Biochemist: A binder here must cover greasy side chains on helices while satisfying the charges and backbone polar groups around them. The target is a DUF86 domain-containing protein from Candidatus Parvarchaeota.

Target sequence: MNNETIKDRILEKSLDLERFSKELAQVLPKTQEEYKKSNILVKSTVERRLQLISDTEIDILAILYKELNLKVVGEDLSLIAAFSEIFKDNVNEKIRKLRDIRNKLIHEYKSEKFDEEVFKIANENLNENDIISGIKHLIA

Starting minibinder, 65 residues: QSSNKKPTKESQAAEKAVKEAIEGLKERKNISASTLRFKRRFFSAYKKKMTDEQIAEVDKLFAEN

Folding the sequences together gives this model.
């Protein structure tokens, strides 16, 4: 397999991350109260963008994990932890928190506190420059 | 002292990733320059989590390429 092909795949997914986070920023209400009062279309769009961002992050980590010749691709949390020293300070935690909310979205865990948690996490993911910078540095 | 007394899931995952990456480096020959740079950055980032023996082994493996 050509290493340039793997690099191209990761860069393409990094562009997807940038696009999804920009779309999230366009739809997310400015305040938590506005989000809680928003209609189902706004909430569904926010939730879908969070799912897309998280899935894309995991995809990138999975590609990198395989390129290191690591033979076990376990659960998402183990994959995220394997890169804990690669990213700056709280970036790894940011990836983990987003993955946790993404899992709750799948299991239909809905409540008023859930909407508050979704808004908080969405507001932390309006750009992914910190993650993209770390990825680009790693593959340069 | 190391990162903590009791291994966490994060510590265990990191330790496993380092061990597997070292074995992967031993198994592969004719590794591209691009892949070697990627592996070097991985080990550099993990240096604090590696034993002196692991660091020496990695240094030796890179010198052979």
């Amino acid at each position: 397999m050509n290493n340039e092909t793997i690099k191209d795949r990761i860069l393409e997914k990094s562009l997807d991350l940038e696009r999804f986070s920009k779309e999230l920023a366009q739809v997310l209400p400015k305040t938590q109260e506005e989000y809680k009062k928003s209609n189902i279309l706004v909430k569904s769009t926010v939730e879908r963008r969070l799912q897309l961002i998280s899935d894309t992050e995991i995809d990138i980590l999975a590609i990198l994990y395989k390129e290191l010749n690591l033979k076990v691709v376990g659960e998402d949390l183990s994959l995220i932890a394997a890169f804990s020293e690669i990213f700056k300070d709280n970036v790894n935690e940011k990836i983990r928190k987003l993955r946790d909310i993404r899992n709750k979205l799948i299991h239909e865990y809905k409540s008023e506190k859930f909407d508050e948690e979704v808004f908080k996490i969405a507001n932390e993911n309006l750009n992914e420059n910190d993650i993209i910078s770390g990825i680009k540095h790693l593959i340069a | 002292q190391s990162s903590n007394k009791k291994p966490t899931k994060e510590s265990q995952a990191a330790e496993k990733a380092v061990k597997e990456a070292i074995e992967g480096l031993k198994e592969r020959k004719n590794i591209s320059a691009s892949t070697l740079r990627f592996k070097r950055r991985f080990f550099s980032a993990y240096k604090k989590k590696m034993t002196d023996e692991q660091i020496a082994e990695v240094d030796k493996l890179f010198a052979e390429n």

Structural biologist: The structures, and the effect of each sequence change, are computed rather than measured. The binder's second helix lies across target L64, L68, I86 and L138, while its first reaches target A81, L70 and K71.

Biochemist: Does F42L with K49R disrupt the predicted association?

Structural biologist: Yes, it does. In the binder's second helix, F42 rests on target L68 and K49 forms a salt bridge with target E85. Arginine keeps the charge while leucine gives up the ring, but the variant has no reliable placement, so I cannot apportion blame.

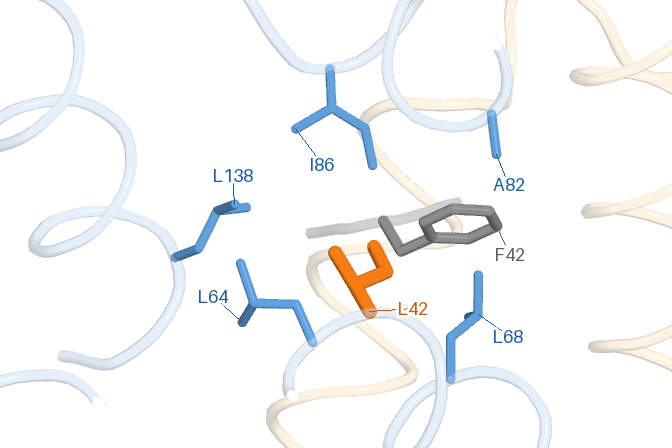
F42L near target L64, L68 and I86, with the old side chain gray, the new one orange and target residues blue. Each close-up shows one of several predicted models, with close polar atoms joined by dashes; the discussion ignores those that don't recur across predictions.

Biochemist: Is it true that E20Q with F42M would leave binding unaffected?

Structural biologist: No, predicted binding drops. E20, on the first helix, touches target L70 and hydrogen-bonds to the backbone of target K71. Glutamine removes its charge, and methionine replaces a rigid ring with a flexible chain. Either could matter; the modelled complex is too uncertain to show new contacts.

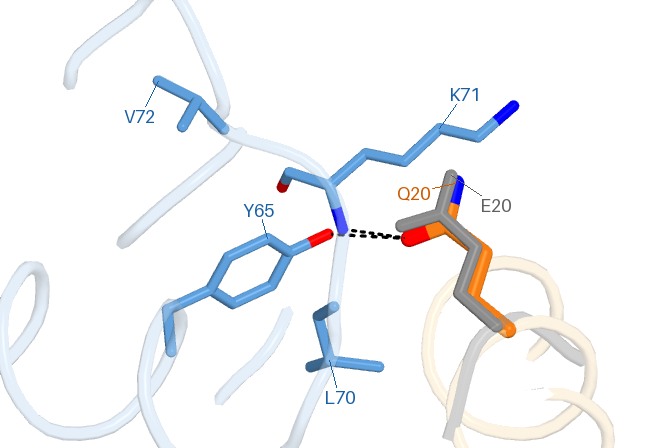
E20Q beside target Y65, L70 and K71.

Biochemist: Explain what G24L with R41E does to binding.

Structural biologist: It impairs predicted binding, so the starting design remains the running best. Binder G24 only grazes target N69, whereas R41 hydrogen-bonds to the target's H137 backbone and lies against its L138 and A140. Glutamate cannot donate that bond, a plausible cost, though no dependable pose emerges to confirm it.

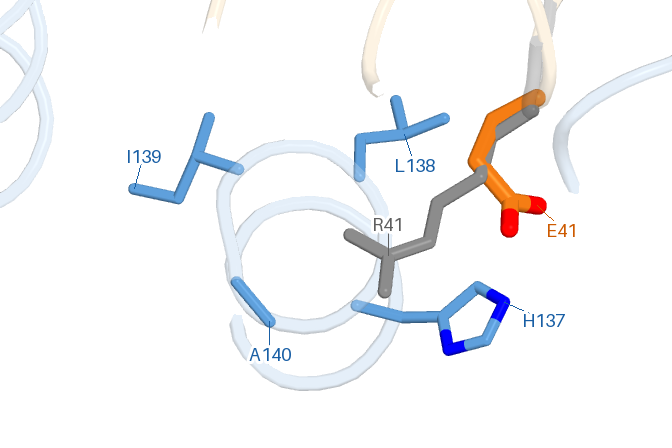
R41E beside target H137, L138 and A140.

Biochemist: Does A14K weaken or strengthen the association?

Structural biologist: It strengthens the predicted association and becomes the running best. Alanine at this first-helix position makes no lasting contact, but lysine reaches target E85 and forms a salt bridge, the likely source of the gain. Binder Y46 also trades contact with target I86 for a hydrogen bond to the target's A81 backbone.

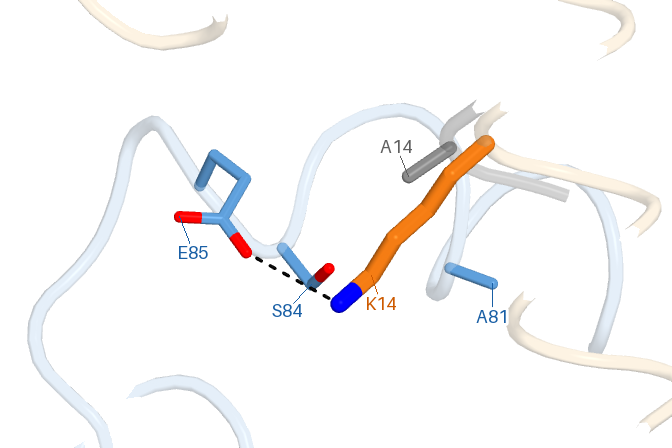
A14K with target A81, S84 and E85.

Biochemist: I need a binder at least as good as the running best. Does F38L with K39Y clear that bar?

Structural biologist: Yes, it is predicted to surpass it, and both mutations carry forward. Leucine retains the phenylalanine's partners, target L64, E67, L68 and L138. Tyrosine keeps the lysine's hydrogen bond to the target's L68 backbone and adds packing against that leucine. Binder R28 gains a bond to the target's E67 backbone. Better burial of L68 may help, but neither mutation is isolated.

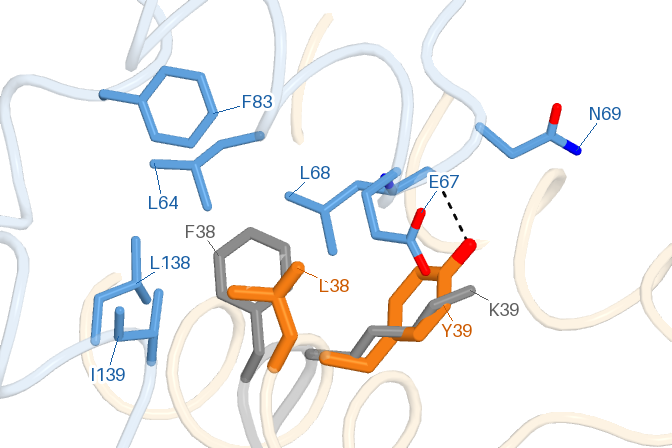
F38L and K39Y around target L64, E67, L68 and L138.

Biochemist: Does L38Y with Y46H improve affinity?

Structural biologist: No, predicted affinity drops sharply. Y38 keeps target L68 but leaves L64, E67 and L138 for I86 and the A82 backbone. Y46 hydrogen-bonds to the target backbone from A82 to S84, whereas H46 merely brushes target A81 and S84. The binder seems to shift, so the loss may belong to this combination.

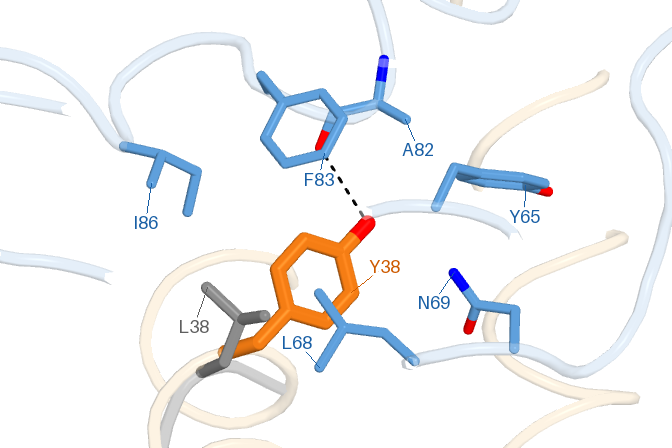
L38Y near target L68, A82 and I86, with the old binder laid onto the new pose.

Biochemist: Does K14A with E27K disrupt the association?

Structural biologist: Yes, the modelled association suffers. Alanine gives up the lysine's salt bridge to target E85 and hydrogen bond to target S84. E27, on the first helix, bonds to target N69 and pairs with target K71; K27 holds neither. The result fits the earlier benefit of K14, though both mutations remove contacts.

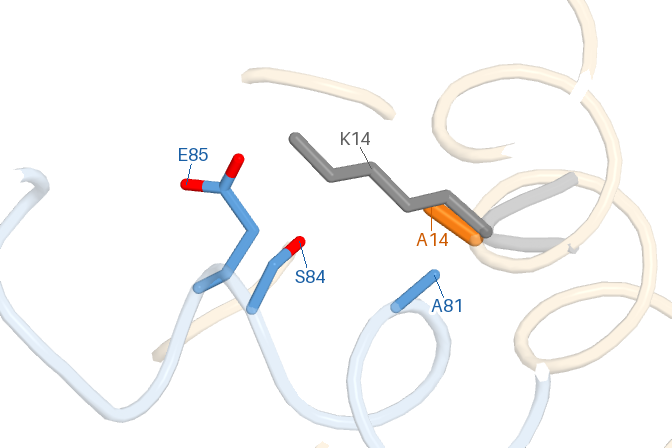
K14A with target A81, S84 and E85.

Biochemist: Would R41H with F42A leave binding unaffected?

Structural biologist: No, predicted binding falls steeply. In the running best, R41 lies against target L138, and F42 against target L68 and F83. Histidine shortens the reach and alanine removes the ring. Lost hydrophobic contact is a reasonable inference, but the variant finds no convincing position on the target.

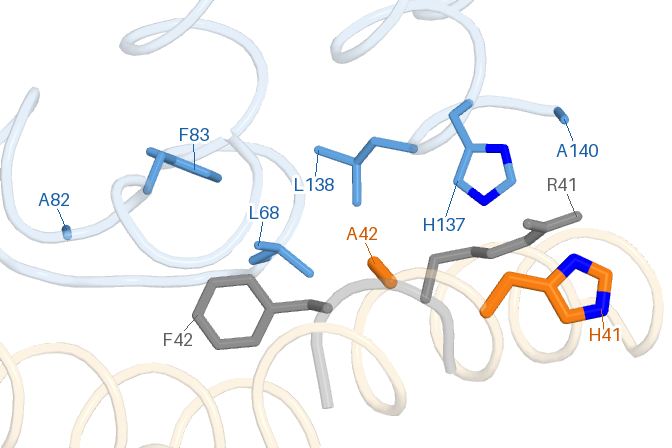
F42A and R41H near target L68, F83 and L138, with the variant laid onto the earlier design's pose.

Biochemist: What does A21V with T35Y do to binding?

Structural biologist: It impairs predicted binding. Valine on the first helix gains real contact with target L68. Tyrosine on the second keeps the threonine's hydrogen bond to target E67 and extends to target M1, N2 and N3. However, binder L38 loses target L64 and E67, and binder E20 loses target L70. The added bulk may unseat existing contacts.

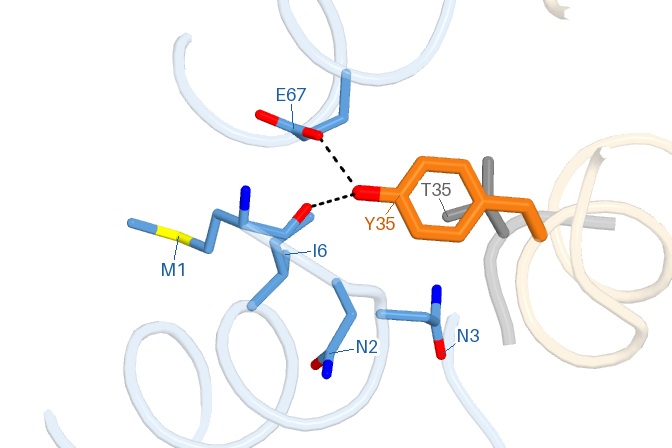
T35Y with target M1, N2, N3 and E67.

Biochemist: Do E20F, E27P and Y39F together weaken or strengthen the association?

Structural biologist: They weaken it greatly in the prediction. E20 hydrogen-bonds to target Y65 and the K71 backbone, while phenylalanine only skims that polar patch. P27 loses target N69 and K71, and proline can distort a helix. F39 still touches target L68 but has no hydroxyl to bond with. Several polar links vanish together, so no single culprit emerges.

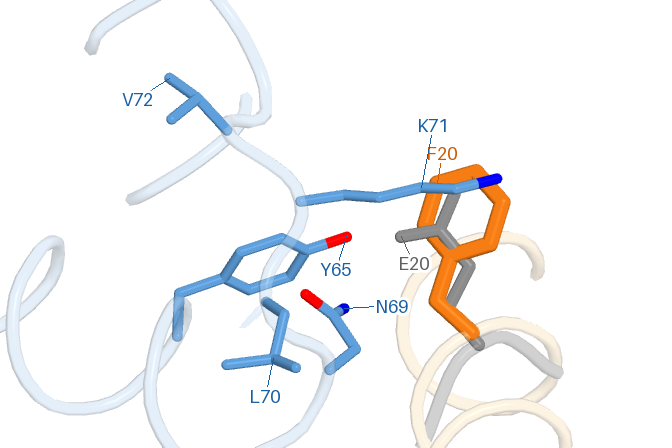
E20F beside target Y65, N69 and K71.

Biochemist: Does T35V with L38R at least match the running best?

Structural biologist: No, it is predicted to fall far short. Valine lacks the threonine's hydroxyl, losing the bond to target E67 and touching target N3 instead. Arginine forms a salt bridge with that glutamate and reaches target I139, but abandons target L64, L68 and L138. An ion pair is probably poor compensation for uncovering three leucines.

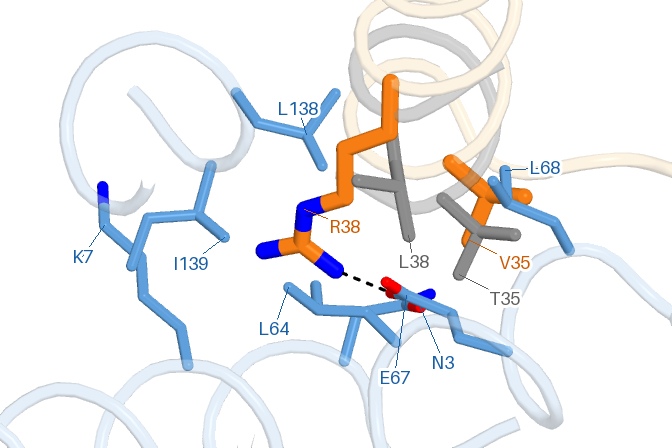
L38R and T35V near target N3, E67, L68 and I139.

Biochemist: Does Y39V with F42I improve affinity?

Structural biologist: No, computed affinity is much lower. Both binder rings lie against target L68, and F42 also reaches target F83. Valine and isoleucine are hydrophobic, but their shorter, beta-branched side chains may cover less and suit a helix less well. There is no trustworthy pose to check that against.

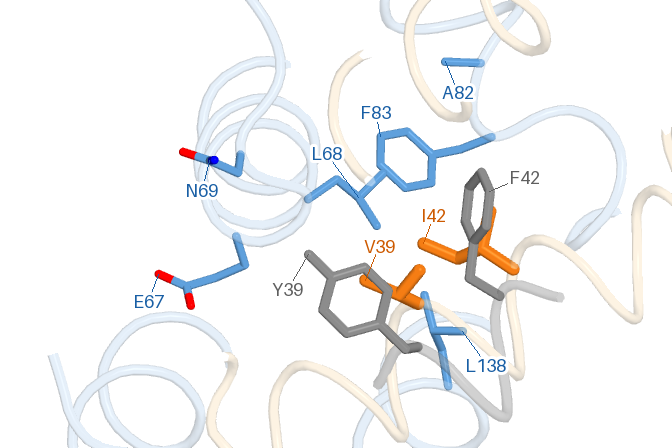
F42I and Y39V around target L68 and F83.

Biochemist: Does A17S disrupt the association?

Structural biologist: Yes, the predicted association weakens. Both alanine and serine at this first-helix position touch target A82, but binder E10 loses target A81, and K14 loses its bond to target S84. Perhaps a hydroxyl fits this close, nonpolar contact poorly and nudges the helix.

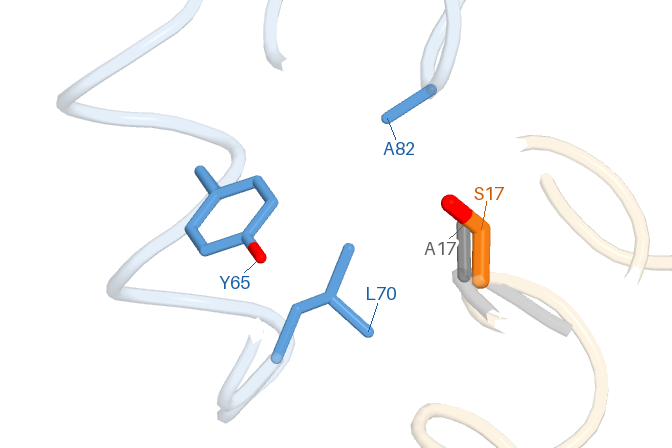
A17S with target Y65, L70 and A82.

Biochemist: Is it true that E20D, E27K and Y46H together would leave binding unaffected?

Structural biologist: No, predicted binding rises, and all three enter the running best. The shorter D20 keeps the hydrogen bond to target Y65 and forms a salt bridge with target K71. K27 gives up its own link to that lysine and rests on target L70. H46 keeps target E85 and the A82 backbone bond, though two other backbone bonds go.

The relocated salt bridge may help, but the contacts do not fully explain the gain. E27K and Y46H each appear in an earlier losing pair, so context seems to matter.

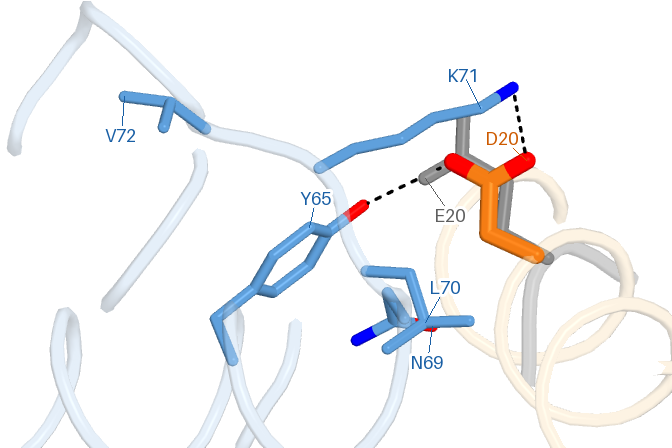
E20D beside target Y65, N69 and K71.

Biochemist: Explain what F42L alone does to binding.

Structural biologist: It impairs predicted binding. Leucine still touches target L68 but no longer reaches target F83, and binder K49 loses its packing against target E85. This step isolates position 42, and suggests that the ring's span matters, consistent with every other replacement there.

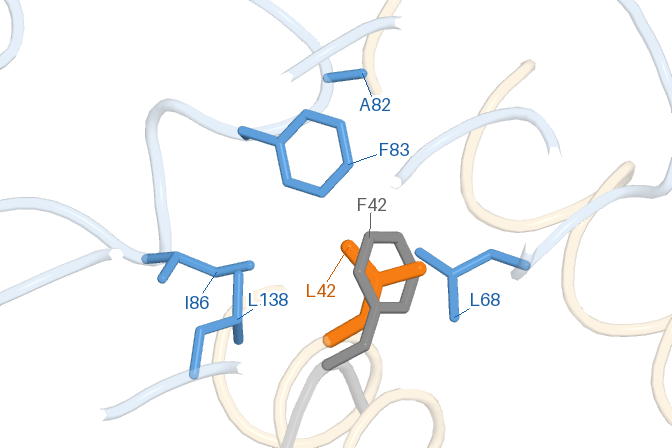
F42L with target L68, F83 and I86.

Biochemist: Does L38Y with Y39F weaken or strengthen the association?

Structural biologist: It strengthens the predicted association, and both mutations are kept. This time Y38 retains target L64, E67, L68 and L138 and adds a hydrogen bond to the L64 backbone. F39 loses its backbone bond but stays against target L68, which binder A21 now joins. D20 gains contacts with target Y65 and N69, while T35 loses its bond to target E67. Tyrosine seems to suit position 38 when it stays among the leucines, although the credit belongs to the pair.

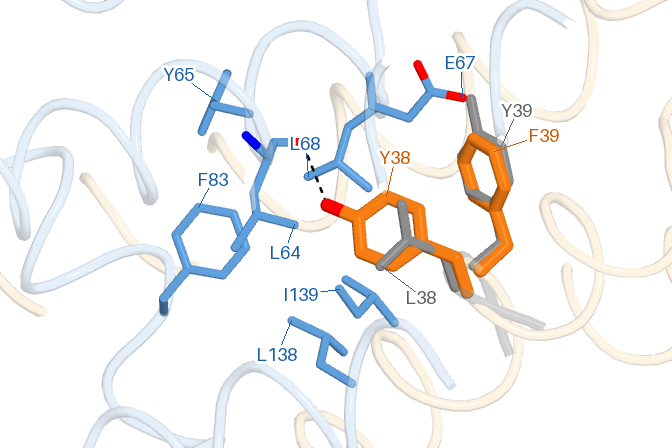
L38Y and Y39F around target L64, E67, L68 and L138.

Biochemist: Which design is best overall?

Structural biologist: That one. It carries A14K, E20D, E27K, F38Y, K39F and Y46H relative to the start, is predicted to bind far better, and has a confidently modelled interface.

Final sequence: QSSNKKPTKESQAKEKAVKDAIEGLKKRKNISASTLRYFRRFFSAHKKKMTDEQIAEVDKLFAEN

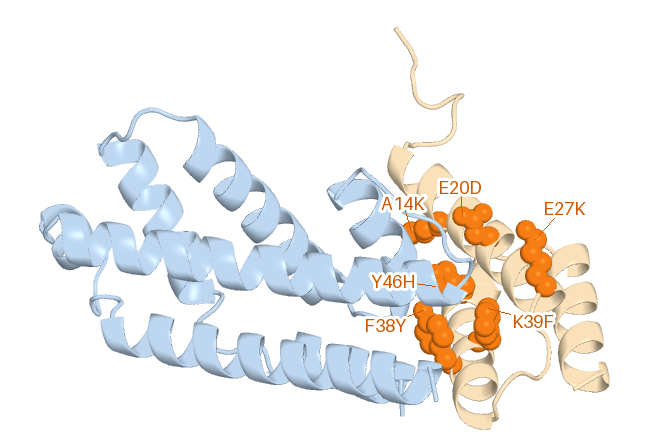
The final complex, with the target pale blue, the binder pale orange and side chains that differ from the start as orange spheres.

Biochemist: So what does this target want from a binder?

Structural biologist: The predictions favor a hydrophobic cover over target L68 and its neighbors. That means phenylalanine at binder position 42, an aromatic ring at 39, and leucine or tyrosine at 38, spanning target L64 to L138.

Around that core, they favor lysine at 14 for target E85, a carboxylate at 20 for target Y65 and K71, and alanine at 17 against target A82. The best design also keeps arginine at 41 and histidine at 46, both bonded to target backbone.

They disfavor replacing F42 or adding a hydroxyl at 17. On the weaker evidence of combined mutations, also avoid arginine at 38, bulk at 35, proline at 27, and losing the charge at 20 or 41. A mutation that loses in one combination can still belong in another.